# Editing a nanobody against a TrkA domain protein

A histidine, whose ring can both stack and hydrogen-bond, sits on a strand of the target, a TrkA domain protein from Amycolatopsis. Around it lie leucines, prolines and charged residues, facing a nanobody binder. Every structure and binding effect described here is computed, and nothing has been measured.

Target sequence: METESHRLPGHRRVHHVRTRSGEHLAVLHSGAGRSLLLYGTDDPDTPERSIALDGDEADRIAELLHAEPIRDRLDDLERRLDGLAC

Starting nanobody: EVQLVESGGGLVQPGGSLRLSCAASGRTSSVFEKGWYRQAPGKGRELVAGIELKSGSTGYADSVKGRFTISRDNAKNTLYLQMNSLRPEDTAVYYCAFGRVGGFGRDPSDLSYWGQGTLVTVSS

Folding the sequences together gives this model.
Amino acid sequence: METESHRLPGHRRVHHVRTRSGEHLAVLHSGAGRSLLLYGTDDPDTPERSIALDGDEADRIAELLHAEPIRDRLDDLERRLDGLAC
Amino acid sequence: EVQLVESGGGLVQPGGSLRLSCAASGRTSSVFEKGWYRQAPGKGRELVAGIELKSGSTGYADSVKGRFTISRDNAKNTLYLQMNSLRPEDTAVYYCAFGRVGGFGRDPSDLSYWGQGTLVTVSS
Repeated sequence: METESHRLPGHRRVHHVRTRSGEHLAVLHSGAGRSLLLYGTDDPDTPERSIALDGDEADRIAELLHAEPIRDRLDDLERRLDGLAC
Repeated sequence: EVQLVESGGGLVQPGGSLRLSCAASGRTSSVFEKGWYRQAPGKGRELVAGIELKSGSTGYADSVKGRFTISRDNAKNTLYLQMNSLRPEDTAVYYCAFGRVGGFGRDPSDLSYWGQGTLVTVSS
């Protein structure tokens, strides 16, 4: 995964991300808000879509990307332990 | 390259209104956002209003919310700032700025373009 970051006017920052599969997206920081910038293949300098998120929405999406509920993690560990006992 | 020319500044009494215009020329196809900034004497340049072109989202400084409105005319490649209920503390040089978000390997110095500014003075 490659990342590249730039400062923008108005105390904002953009973080460009290229996944190992070659997909390009960016995250624009503006105060508490975030915008997800989705790039296509035709123009590497211009996002095709922008999805604006307020701070609460961004926090919720970050939770979805990072963590499983603790119950789900405990259930997964139990399944792994049961497999070892076999 | 983008060239920006502001107009519409001047002297106005408190409570009055002005409309600023920003005419753009050159390559604007990759511009992601447009905005108005201002700089009062002895102070730094601050964001007044901005618009993100893909989402249409607008943002305003708290000091101008409800009084200023940013808008655009894509056919004329022009950005506007309607300023109502003007106060003496709104006195500043107002700058139009166009910004890109760039991509991988882009020179950061190519991410913003600024006009020369237009003076707004609010005084009785």

That histidine is the target's His16. Numbering runs sequentially along each chain, without an antibody scheme. Each step edits the nanobody and compares it with the parent sequence, the best design so far.

## Step 1: F104S

Phe104, in the binder's CDR3 loop, lies against target Glu2, Thr3, Glu4, His16, Val17, Arg18 and His24. Serine here is predicted to weaken binding, and no reliable pose emerges. A small polar side chain probably cannot cover the strand surface that the ring spans.

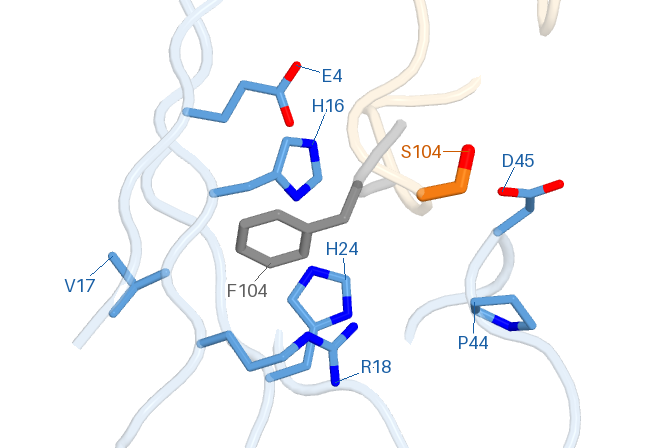
F104S near target His16, Arg18 and His24, with the old side chain gray, the new one orange and target residues blue. The close-ups each come from a single predicted structure, whose polar contacts are dashed; the text counts only contacts that most of the models share.

## Step 2: F104A

Alanine replaces the same ring on the target's His16 patch. This variant ranks lower, again without a dependable pose. Since a nonpolar stub also falls short, the likely problem is lost size and flat surface.

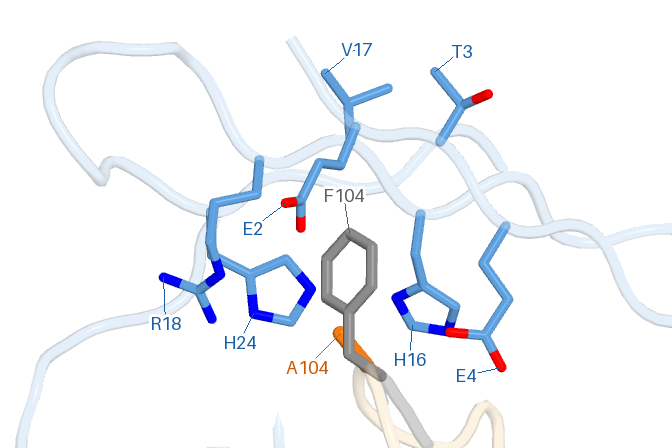
F104A beside target Glu4, His16, Arg18 and His24.

## Step 3: G99L and V101L

In CDR3, Gly99 has no steady contact, while Val101 rests on target Leu37 and Pro47 and hydrogen-bonds to His16 through its backbone. The pair of leucines is predicted to strengthen binding and enters the parent sequence.

Leu99 covers target Leu8 and Pro9, and Leu101 shifts to Leu8 while keeping its His16 bond. The binder's Gly103 and Arg106 gain backbone bonds to target His6, though Gly102 loses one to Tyr39. Burying more nonpolar surface plausibly helps, but neither edit can take sole credit.

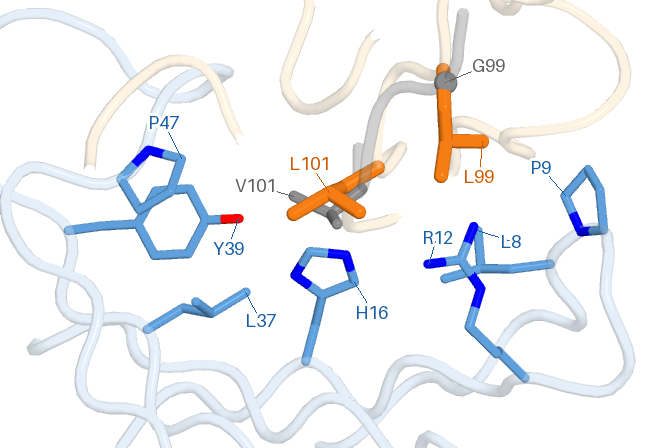
G99L and V101L with target Leu8, Pro9, His16 and Leu37.

## Step 4: G103V, F104S and P108E

Gly103 bonds through its backbone to target His6, Phe104 covers the His16 patch, and Pro108 rests on His6 and Leu8. Together these CDR3 edits are computed to be strongly unfavorable, and the placement becomes uncertain. F104S already costs something alone, and the others may add to the loss.

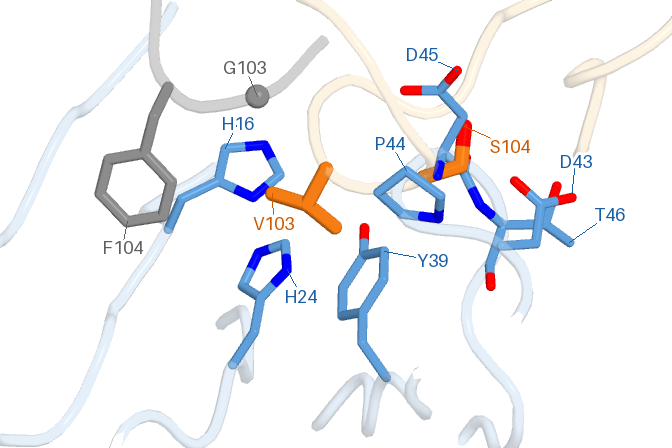
F104S and G103V, laid onto the earlier pose, near target His16, His24 and Asp45.

## Step 5: G103Q

Glutamine replaces the glycine whose backbone meets target His6. The ranking is essentially unchanged, and the parent sequence stays. Gln103 keeps the bond, which needs no particular side chain, while binder Leu101 trades target Leu8 for Pro47.

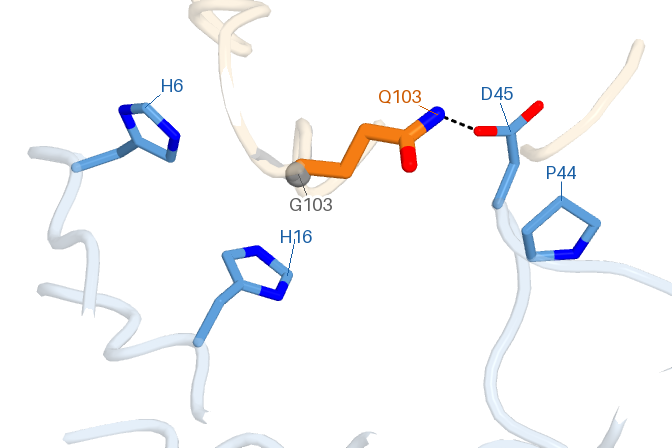
G103Q with target His6, His16 and Asp45.

## Step 6: E52T and D107E

Glu52 in CDR2 hydrogen-bonds to target Ser50, and Asp107 in CDR3 only grazes His6. This combination is predicted to weaken binding. Neither new residue holds a steady contact, and CDR3 loses backbone bonds to target His6 and His16. Threonine may be too short to reach Ser50, though the two edits' effects cannot be separated.

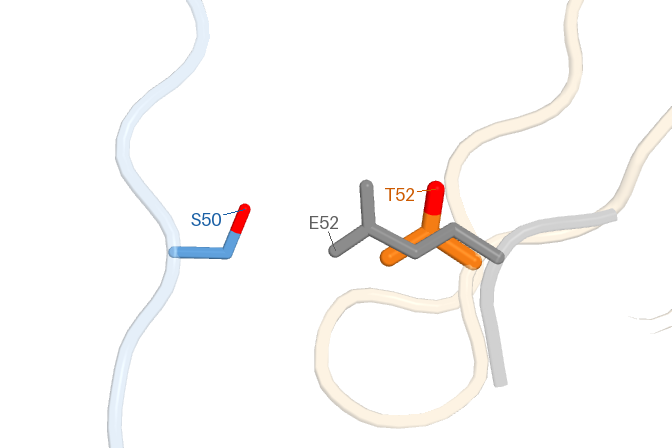
E52T beside target Ser50.

## Step 7: P108R

Pro108 in CDR3 sits against target His6 and Leu8. With arginine the design ranks higher and becomes the parent sequence.

Arg108 packs against His6, as binder Leu111 now does, and Leu101 moves from target Leu8 to Pro47. The backbone bonds from binder Gly103 and Arg106 to His6 disappear. Removing proline may let the loop resettle, but the contacts do not clearly explain the gain.

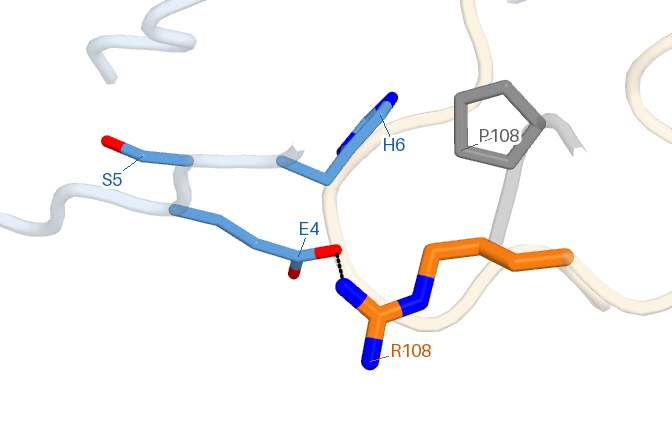
P108R near target Glu4 and His6, with the old binder laid onto the new pose.

## Step 8: S30A, G103N and L111Q

Ser30 in CDR1 brushes target Asp45 and Thr46. In CDR3, Gly103 lightly touches Glu4, His6 and His16, and Leu111 leans on His6. The variant ranks far lower and adopts a different pose. Ala30 and Asn103 barely reach the target, and Gln111 has no steady contact. Losing the leucine's nonpolar packing is one possible cause.

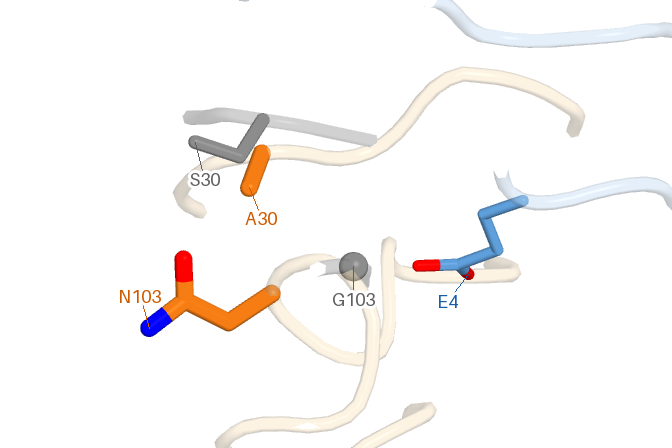
G103N and S30A with target Glu4, the old binder laid onto the new pose.

## Step 9: F32N, E33V and S112R

In CDR1, Phe32 rests on target Leu28, Leu37 and Pro47, and Glu33 forms a salt bridge with Arg12. Ser112 in CDR3 skims Pro9. The edits are predicted to weaken binding greatly, leaving no trustworthy pose. Offering a polar group to leucines and a nonpolar one to arginine probably mismatches both patches.

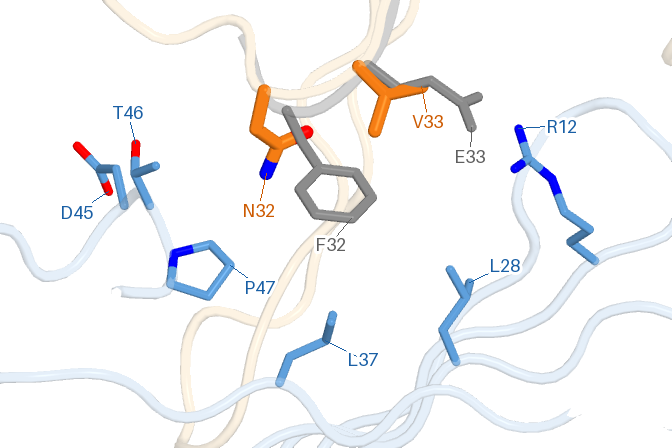
F32N and E33V, laid onto the earlier pose, near target Arg12, Leu28 and Leu37.

## Step 10: F32V, K54R and G102N

Phe32 covers the target's Leu37 patch, Lys54 in CDR2 lies along Glu48, and Gly102 in CDR3 makes a backbone bond to His16. Computed as a set, the edits are highly unfavorable, with no settled pose. Valine may underfill the patch, or asparagine may strain the loop.

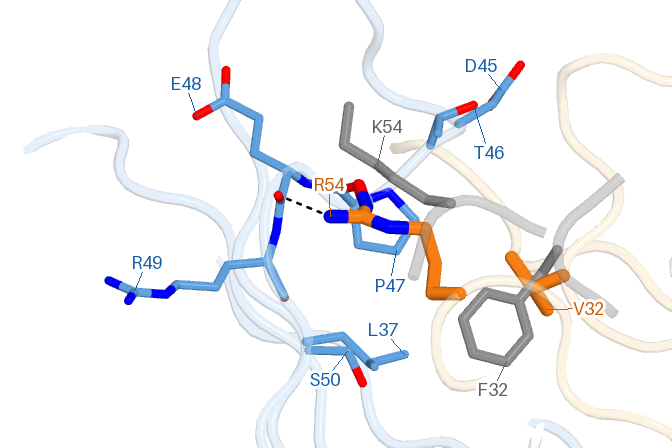
K54R and F32V with target Leu37, Pro47 and Glu48.

## Step 11: F104N

Phe104 still spans the target's His16 patch, and its backbone bonds to Glu4. Asparagine ranks much lower and gives no convincing pose. As with serine and alanine, the broad aromatic surface is presumably what is missed.

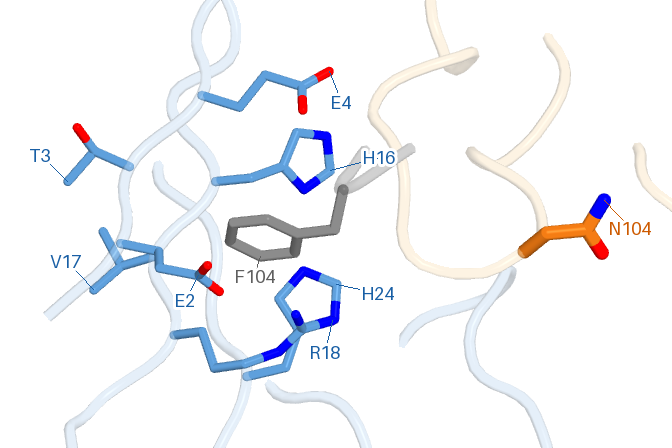
F104N, laid onto the earlier pose, beside target Glu4, His16 and His24.

## Step 12: F32L and E52S

Phe32 contacts target Leu28, Leu37 and Pro47, while Glu52 bonds to Ser50. A large loss of binding is predicted, and the pose is unresolved. Leucine stays nonpolar but lacks the ring's shape, and serine has less reach than glutamate, so either could be responsible.

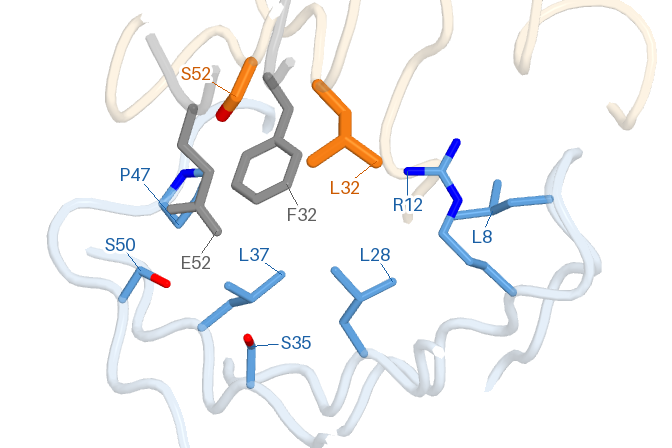
F32L and E52S among target Leu28, Leu37, Pro47 and Ser50.

## Step 13: R106S

Arg106 in CDR3 packs against target Asp45 and forms a salt bridge with it. The edit is computed to be unfavorable. Ser106 makes no steady contact, suggesting that this acidic part of the target suits a long, positive side chain.

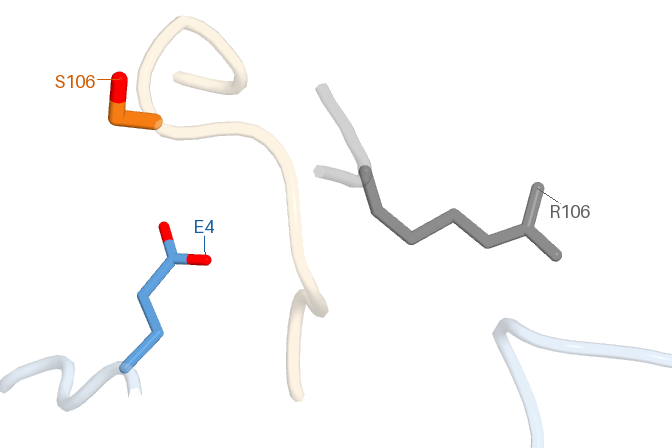
R106S with target Glu4, the old binder laid onto the new pose.

## Step 14: F32G, R100Y and R108Y

Phe32 sits on the target's Leu37 patch, while in CDR3 Arg100 grazes Leu8 and Arg108 rests on His6. The design ranks far below the parent sequence and cannot be placed reliably. Glycine likely leaves the patch bare, though the tyrosines may also contribute.

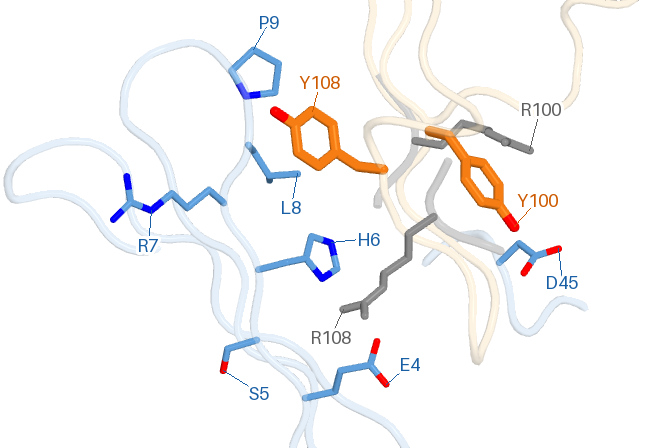
R108Y and R100Y, laid onto the earlier pose, near target His6, Leu8 and Pro9.

## Step 15: F32Y and L101M

Phe32 touches target Leu28, Leu37 and Pro47. Leu101 also touches Pro47, and its backbone bonds to His6 and His16. These chemically modest edits are predicted to weaken binding sharply.

Tyr32 keeps Leu37 and Pro47 but loses Leu28. Met101 reaches target Leu8, Val14, Leu28 and Leu37 yet gives up its backbone bonds, and binder Leu99 leaves Pro9. The added packing may come at the price of displacing CDR3.

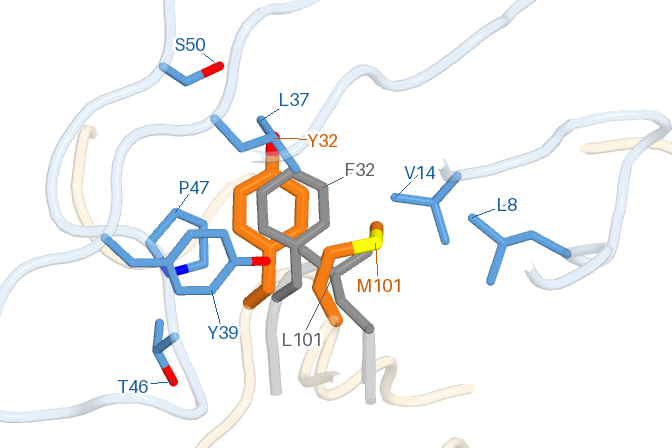
L101M and F32Y with target Leu8, Val14, Leu37 and Pro47.

## Step 16: G105R, S109D and S112A

In CDR3, Gly105 grazes target Glu4, Ser109 has no steady contact, and Ser112 skims Pro9. The trio is computed to be favorable and is carried forward.

Arg105 takes over the salt bridge to target Asp45, while binder Arg106 switches to Glu4 and Gly103 makes backbone bonds to His6 and His16. Asp109 has no steady partner, and Ala112 still only skims Pro9. Pairing both acids is the likeliest benefit, although G105R is never tested alone.

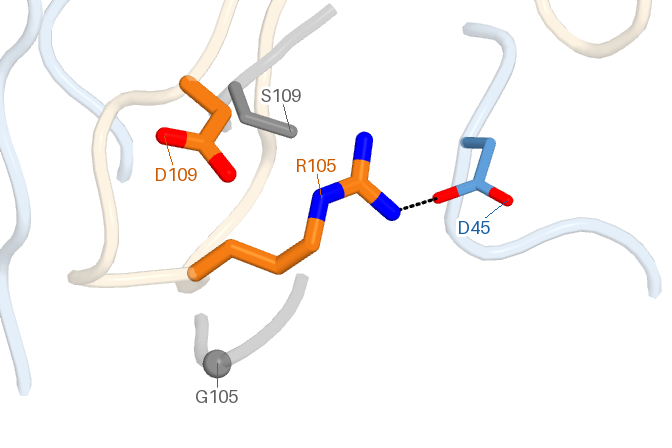
G105R and S109D with target Asp45.

## What this target wants

The best design carries G99L, V101L, G105R, P108R, S109D and S112A. It ranks far higher than the start, with moderate confidence in its predicted interface.

Final nanobody: EVQLVESGGGLVQPGGSLRLSCAASGRTSSVFEKGWYRQAPGKGRELVAGIELKSGSTGYADSVKGRFTISRDNAKNTLYLQMNSLRPEDTAVYYCAFLRLGGFRRDRDDLAYWGQGTLVTVSS

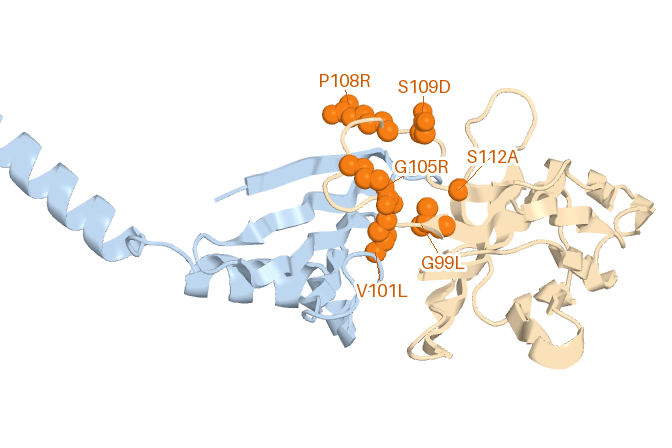
The final complex, with the target pale blue, the binder pale orange and side chains that differ from the start as orange spheres.

The predictions favor keeping the binder's Phe104 across the target's His16 patch, where every smaller replacement ranks lower. They also favor Phe32 on target Leu37 and Pro47, although it is only ever edited alongside other positions. Leucines at binder positions 99 and 101 suit the nonpolar surface of target Leu8, Pro9 and Pro47, while Arg108 and Leu111 cover His6.

Among polar contacts, the predictions favor binder arginines at 105 and 106 for target Asp45 and Glu4, and retaining Glu33 for Arg12 and Glu52 for Ser50. Binder position 103 works through its backbone and tolerates glutamine. They argue against shrinking either phenylalanine, shortening the charged side chains that reach the target, or gaining packing at the expense of CDR3's backbone bonds to His16.